# A helical minibinder against a nuclear transport factor 2 family protein

The surface this binder covers is a hollow lined with aromatic side chains, with β-strands on one side and helices on the other. It belongs to a nuclear transport factor 2 family protein from Flavobacteriales. The structures and binding effects described here are all computed, and none has been measured.

Target sequence: MKHLFIFCFIAISWLARAQVESNSILYKTILSKDSLLFNIGFNTCDISQFEALLSEQFEFFHDKSGISDRKKFLSDLKNGLCKSPETYQSRRELITEKTQVFPLYENGELYGAIQYGEHRFYEKMEGKAEQFASTAKFTHVWIIENGKWKLRSGLSYDHQK

Starting binder: MMTVEEMMEEVKEFVEGVADGELSKEEIKEELKIIRQELEDMSTDDLEEVLDRLLELKDEYSGEAHRVARKVIRAIMIGILRKLAQAIFE

Here is the predicted structure of the unmutated complex.
């Protein structure tokens, strides 16, 4: 008889998220860096974007292929995937509506941000049309280093084909 | 799980069948499809080993058999590149 009131109070408690609004300066800044890294860097094999944006202490955690440091990650791009773009290309598409950005503070001063999101990958093999390859969840840790945003850590997980 | 030796044996039999005129155009297409599927289950290290062996082996054949061997080599190269993409972000 009175269970409806309990339901209403429980529903209100669902909404506690610390993410910033999509029109905030921080959100736009992180999405701009994401675009440089992927729309320019990954999608066109412009390695210089990764060289500029990856922290010297960068680490990448993949749920199926393990851990890469900055040196290995750049080598796999430059000497592997991006060496033969005429044979095989990968394209990343951000699922923008699922992107969340969370500020990181120390003593009230912004020092970084966590970007949580999901993205799709497409592949193009020589002589074939581009096709869907996978989706994944990701977490990117962006840190301000000497006044510049750098990607300190990338986590890629829950890959679905 | 396909091993290096199993894949090499399958590819050798395939290419020799082409060289001997034993396979129709349709049978060649179907076998290439099967091989592409089997390559997906092989590790990058095993694919690189098969690639190295096929690069040497292909020169033992001419004509259509050589062209078919090169199609298998291309499929292996694509498989390696796909696995690298998956190891990076994909």
């Amino acid at each position: 008889m009175k269970h409806l009131f309990i339901f209403c109070f429980i529903a209100i408690s669902w909404l506690a998220r610390a993410q910033v609004e999509s029109n905030s300066i921080l959100y736009k800044t992180i999405l701009s860096k994401d675009s440089l890294l992927f729309n320019i860097g990954f999608n066109t094999c412009d390695i210089s974007q990764f060289e500029a944006l990856l922290s010297e202490q960068f680490e990448f955690f993949h749920d199926k292929s393990g851990i890469s440091d900055r040196k290995k990650f750049l080598s796999d791009l430059k000497n592997g995937l991006c060496k033969s773009p005429e044979t095989y290309q990968s394209r990343r598409e951000l699922i923008t509506e699922k992107t969340q950005v969370f500020p990181l503070y120390e003593n009230g001063e912004l020092y970084g941000a966590i970007q949580y999101g999901e993205h799709r990958f497409y592949e193009k093999m020589e002589g074939k049309a581009e096709q869907f390859a996978s989706t994944a969840k990701f977490t990117h840790v962006w840190i301000i280093e000497n006044g510049k945003w750098k990607l300190r850590s990338g986590l890629s997980y829950d890959h679905q084909k | 799980m396909m091993t290096v030796e199993e894949m090499m044996e399958e590819v050798k039999e395939f290419v020799e069948g082409v060289a001997d005129g034993e396979l129709s155009k349709e049978e060649i297409k179907e076998e290439l499809k099967i091989i592409r599927q089997e390559l997906e289950d092989m590790s990058t290290d095993d694919l690189e080993e098969v690639l190295d062996r096929l690069l040497e082996l292909k020169d033992e054949y001419s004509g259509e058999a050589h062209r078919v061997a090169r199609k298998v080599i291309r499929a292996i190269m694509i498989g390696i590149l796909r696995k690298l993409a998956q190891a990076i972000f994909e």

The 90-residue binder presents the end of its fourth helix to the hollow. Its Ile88 and Phe89 lie among the target's phenylalanines, while Ile78, Leu81 and Arg82 meet the rim around target Tyr88. Each candidate carries one or more replacements in the binder and is compared with the template, the best design up to that point.

## The C-terminus and the Tyr88 rim

Glu90→Gln leaves predicted affinity about where it was. Both side chains hydrogen-bond to target Tyr88 and Ser90, but the amide also bonds to target Glu123, removing a like-charge pairing. Lost backbone hydrogen bonds to target Ser134 and His159 may offset that gain. The starting design remains the template.

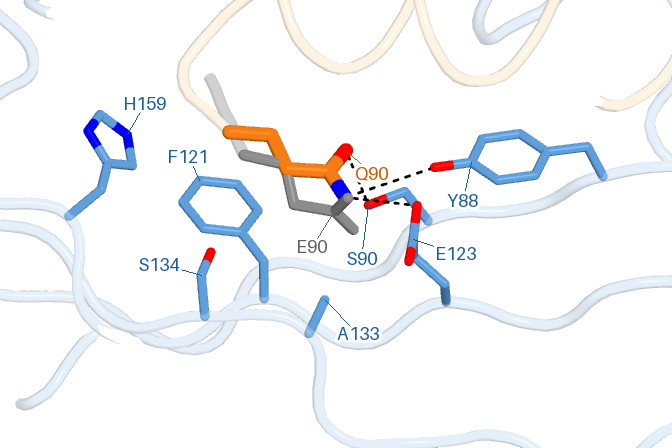
Glu90→Gln near target Tyr88, Ser90 and Glu123, with the old side chain gray, the new one orange and target residues blue. In every panel, a dashed line is a polar contact in that particular model; the text follows the consensus of the predictions, so the two can differ.

Arg82→Ile + Glu90→Tyr is expected to hurt, and the binder cannot be placed reliably. Isoleucine cannot make the salt bridge from Arg82 to target Glu123, and tyrosine may be too bulky for the terminal site. Either could be responsible, and neither is kept.

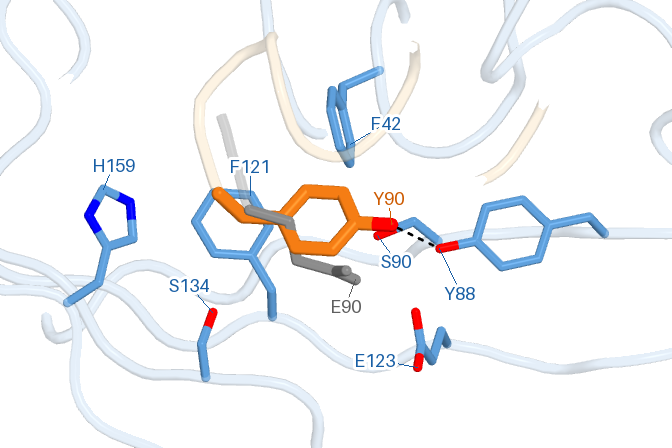
Glu90→Tyr with target Tyr88, Ser90, Phe121 and Glu123.

With Ile78→Lys, predicted affinity is far lower and the candidate is dropped. Ile78 rests against target Tyr88 and Met125. There is no trustworthy model of the new complex, but a long, charged side chain plausibly suits this largely nonpolar patch poorly.

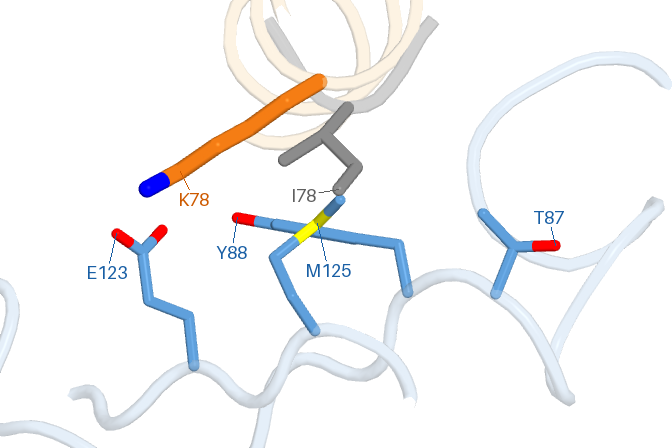
Ile78→Lys beside target Thr87, Tyr88 and Met125.

Leu81→Gln is predicted to boost binding. The leucine offers only nonpolar contact with target Leu81, Thr87 and Tyr88. Glutamine still lies against that leucine and tyrosine, and adds hydrogen bonds to target Thr87 and the backbone of target Leu81 and Ser84. Its amide probably satisfies polar groups left exposed at the end of a target helix. This candidate becomes the template.

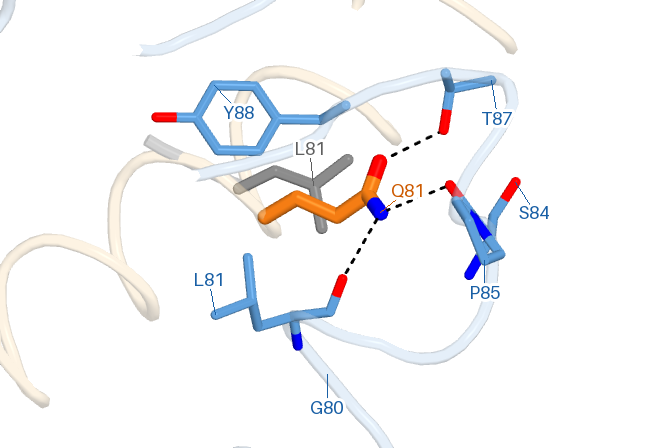
Leu81→Gln with target Leu81, Ser84, Thr87 and Tyr88.

Glu90→Arg makes no real difference to predicted binding. Arginine forms a salt bridge with target Glu123, but the glutamate's hydrogen bond to target Ser90 and contact with Ala133 disappear. These changes may roughly cancel, and the template keeps Glu90.

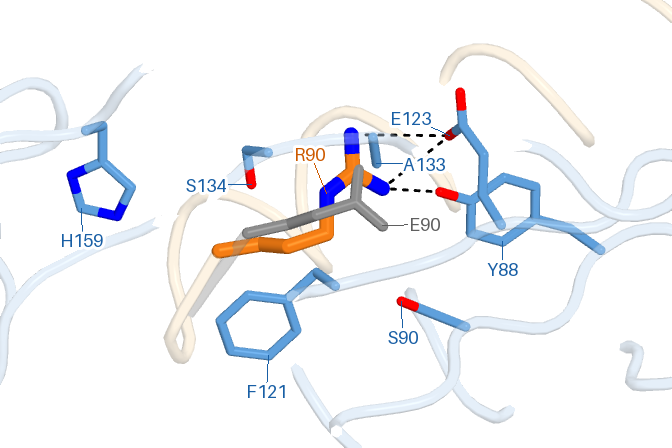
Glu90→Arg among target Tyr88, Ser90, Glu123 and Ala133.

Gln81→Lys + Ala85→Ile is expected to hurt badly and is not retained. No dependable binding geometry emerges. Lysine cannot reproduce the amide's mix of donor and acceptor, and isoleucine may crowd the spot where Ala85 touches target Leu81 and Tyr88, but the two effects cannot be separated.

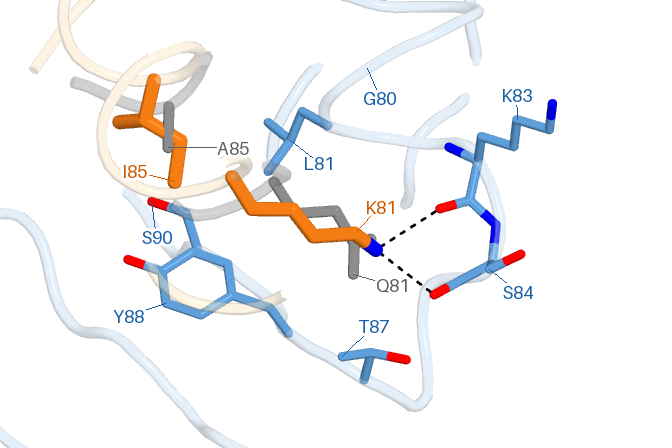
Gln81→Lys + Ala85→Ile near target Leu81, Ser84, Thr87 and Tyr88.

## The aromatic pocket and its edge

For Phe89→Tyr + Glu90→Gln, predicted affinity is higher. Tyr89 stays among target Phe38, Phe42, Phe60, Phe73 and Phe121, gives up Phe50, and reaches His119 and His140, hydrogen-bonding to the latter. Gln90 again bonds to target Glu123. Since Gln90 alone was neutral on an earlier template, the tyrosine is the likelier contributor, though it is never tested by itself. Both enter the template.

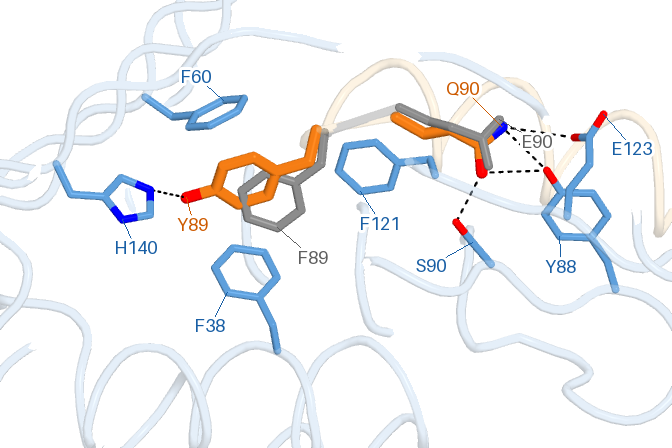
Phe89→Tyr + Glu90→Gln with target Phe38, Phe60, Phe121, Glu123 and His140.

Arg82→Lys is expected to be roughly neutral. Lysine preserves the salt bridge to target Glu123 and the contact with Tyr88, while losing the one with Met125. Either positive side chain appears adequate, and Arg82 stays.

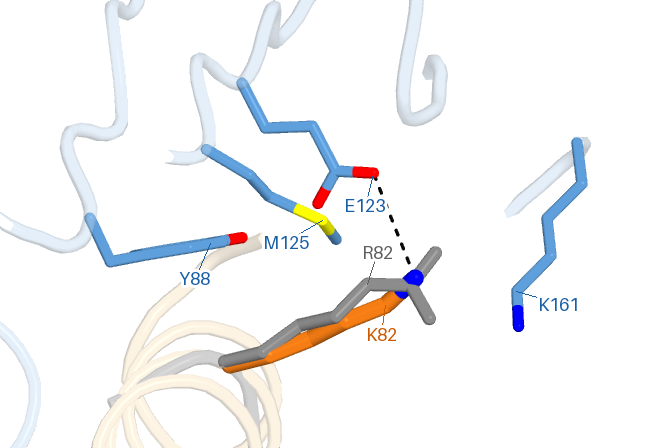
Arg82→Lys beside target Tyr88, Glu123 and Met125.

The reversion Gln81→Leu is predicted to diminish binding. Leucine still touches target Ser84, Thr87 and Tyr88, but the hydrogen bonds to Thr87 and the nearby target backbone are gone. This supports the inference that the amide matters, and the template retains it.

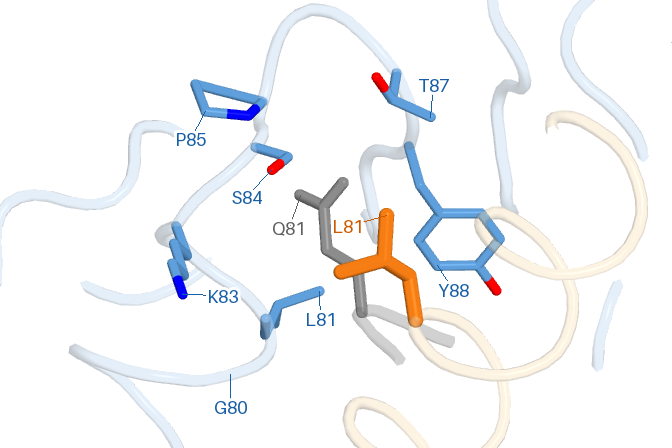
Gln81→Leu against target Ser84, Thr87 and Tyr88.

Ala87→Val + Tyr89→Pro lowers predicted affinity sharply, leaving the binder's position uncertain. Ala87 only grazes the target, whereas Tyr89 fills the aromatic pocket. Proline would vacate that pocket and could distort the helix end, making it the stronger suspect, although valine may contribute. The pair is discarded.

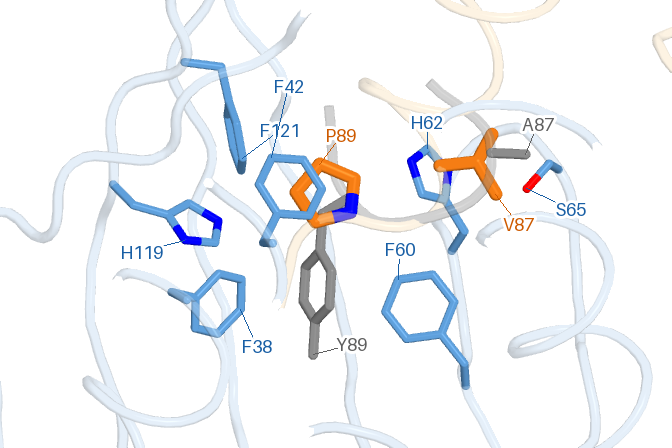
Ala87→Val + Tyr89→Pro with target Phe38, Phe42, Phe60, His62 and Ser65.

## Along the fourth helix

Ile78→Ala + Ile88→Leu is expected to help, and both are carried forward. Ala78 keeps only slight contact with target Thr87 and Tyr88. Leu88 meets target Phe73, Asp76, Leu77 and Leu81, as isoleucine did, but loses Phe42. These contacts do not explain the gain. Alanine and leucine both favor helices more than isoleucine does, which may be part of the answer.

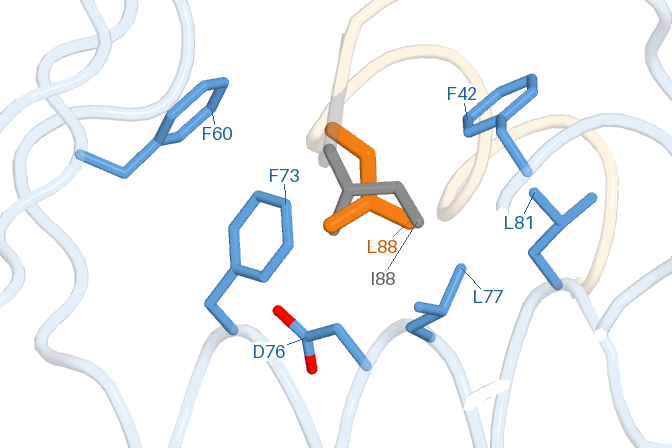
Ile88→Leu among target Phe42, Phe73, Asp76, Leu77 and Leu81.

Predicted affinity is much lower with Leu84→Asn + Leu88→Phe, so the template is unchanged. Asn84 stays by target Gly80 but trades Asp76 for Leu81. Phe88 loses target Leu81 and makes new backbone hydrogen bonds to target His62 and Ser156, suggesting a shifted helix end. The larger ring, the loss of nonpolar surface at 84, or both could be at fault.

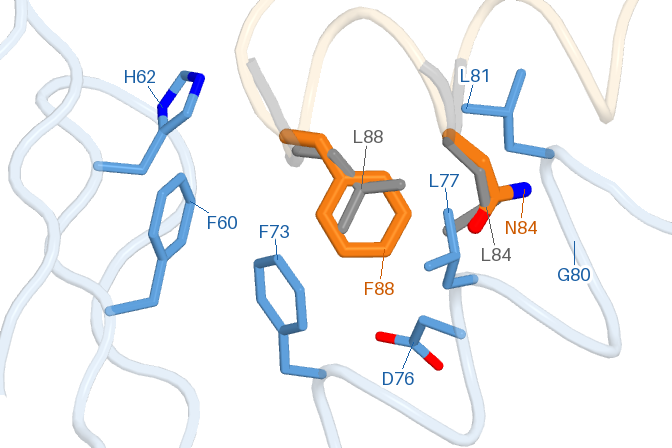
Leu84→Asn + Leu88→Phe near target His62, Phe73, Asp76, Gly80 and Leu81.

Arg74→Lys + Gln81→Trp is predicted to diminish binding greatly and is set aside. Lys74 fails to hold the arginine's salt bridge to target Glu126. Trp81 spreads across the rim as far as target Met125 but makes none of glutamine's hydrogen bonds. That echoes leucine at this position, though the lost salt bridge may share the blame.

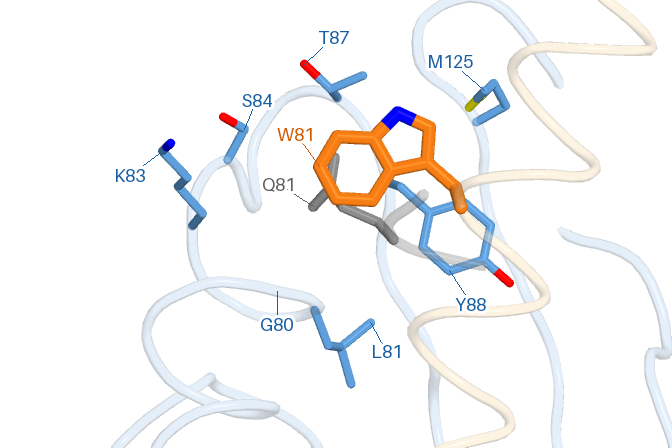
Gln81→Trp with target Ser84, Thr87, Tyr88 and Met125.

## The flanks and outer surface

Ala87→Leu raises predicted affinity and joins the template. Alanine merely brushes the target here, while leucine settles against target Ser65. The binder's third helix also engages: Thr44 hydrogen-bonds to target Lys72, Asp45 forms a salt bridge with that lysine, and Glu48 bonds to target Ser75. A small shift of the whole binder may explain these gains, which come with the loss of Gln81's bond to target Thr87.

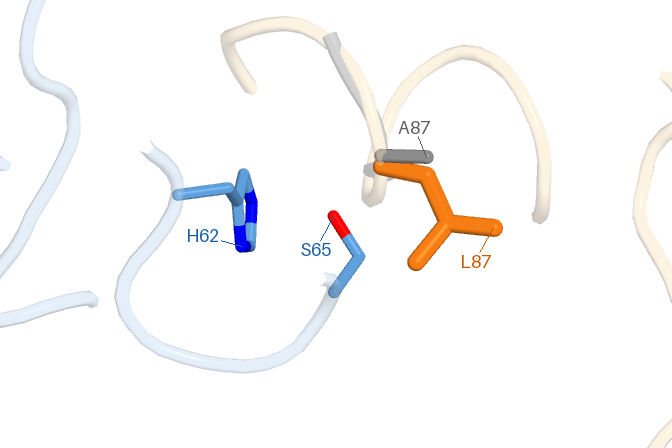
Ala87→Leu beside target His62 and Ser65.

Ser24→Thr + Leu84→Phe is expected to hurt, and neither is adopted. Binder position 24 has no persistent contact with the target. Phe84 touches the same target residues as leucine, Asp76, Gly80 and Leu81, yet the third helix loses its bonds to target Lys72 and Ser75. The ring may wedge that flank away, although an indirect effect of Thr24 is not excluded.

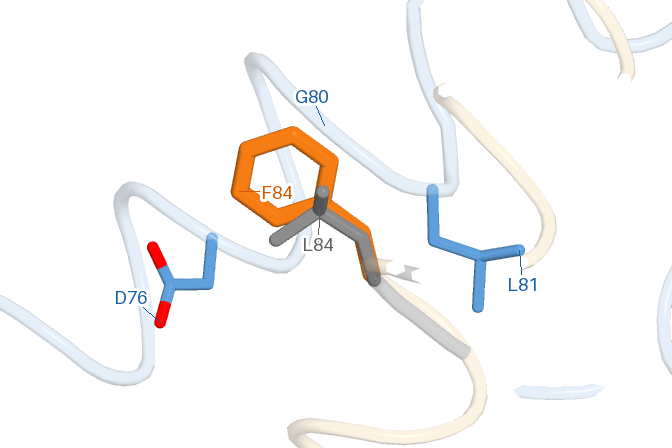
Leu84→Phe against target Asp76, Gly80 and Leu81.

His66→Tyr + Val68→Lys has little effect on predicted binding. Neither binder position makes lasting contact with the target before or after replacement, which fits the outcome. The template stands.

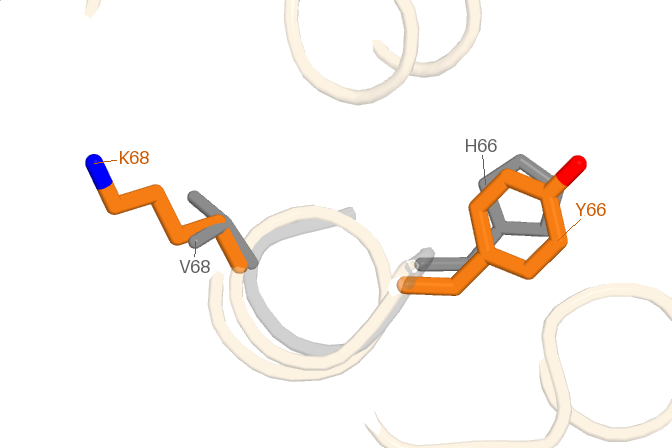
His66→Tyr + Val68→Lys, with no target residue close enough to be drawn.

## What this target wants

The best design is the template that carries Ile78→Ala + Leu81→Gln + Ala87→Leu + Ile88→Leu + Phe89→Tyr + Glu90→Gln. Its predicted affinity is far higher than that of the starting binder, and its interface is modelled with confidence.

Final binder: MMTVEEMMEEVKEFVEGVADGELSKEEIKEELKIIRQELEDMSTDDLEEVLDRLLELKDEYSGEAHRVARKVIRAIMAGIQRKLAQLLYQ

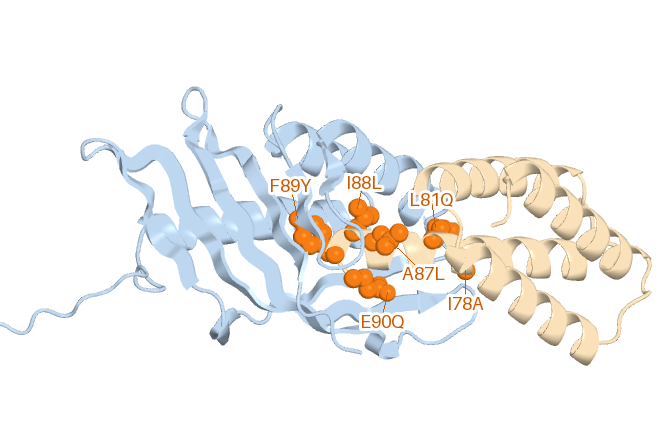
The final complex, with the target pale blue, the binder pale orange and side chains that differ from the start as orange spheres.

The predictions favor an aromatic anchor at binder position 89, with tyrosine able to fill the phenylalanine pocket and hydrogen-bond to target His140. Around it they favor leucines at 84, 87 and 88, lying along the target's helix and against its Ser65. The clearest preference is at binder position 81, where glutamine can bond to the target backbone and outperforms leucine in both directions of the swap.

Binder position 82 accepts arginine or lysine opposite target Glu123, and position 90 tolerates glutamate, glutamine or arginine. Alanine suffices at 78, and the best design keeps Ala85 and Arg74, the latter paired with target Glu126. On the third helix, Thr44, Asp45, Glu48 and Asp52 provide polar partners for target Lys72, Ser75 and Lys83, though none was varied.

The predictions argue directly against lysine at 78 and leucine at 81. They also disfavor proline at 89, lysine or tryptophan at 81, phenylalanine at 84 or 88, asparagine at 84 and loss of the positive charge at 82, with less certainty because each came alongside another replacement.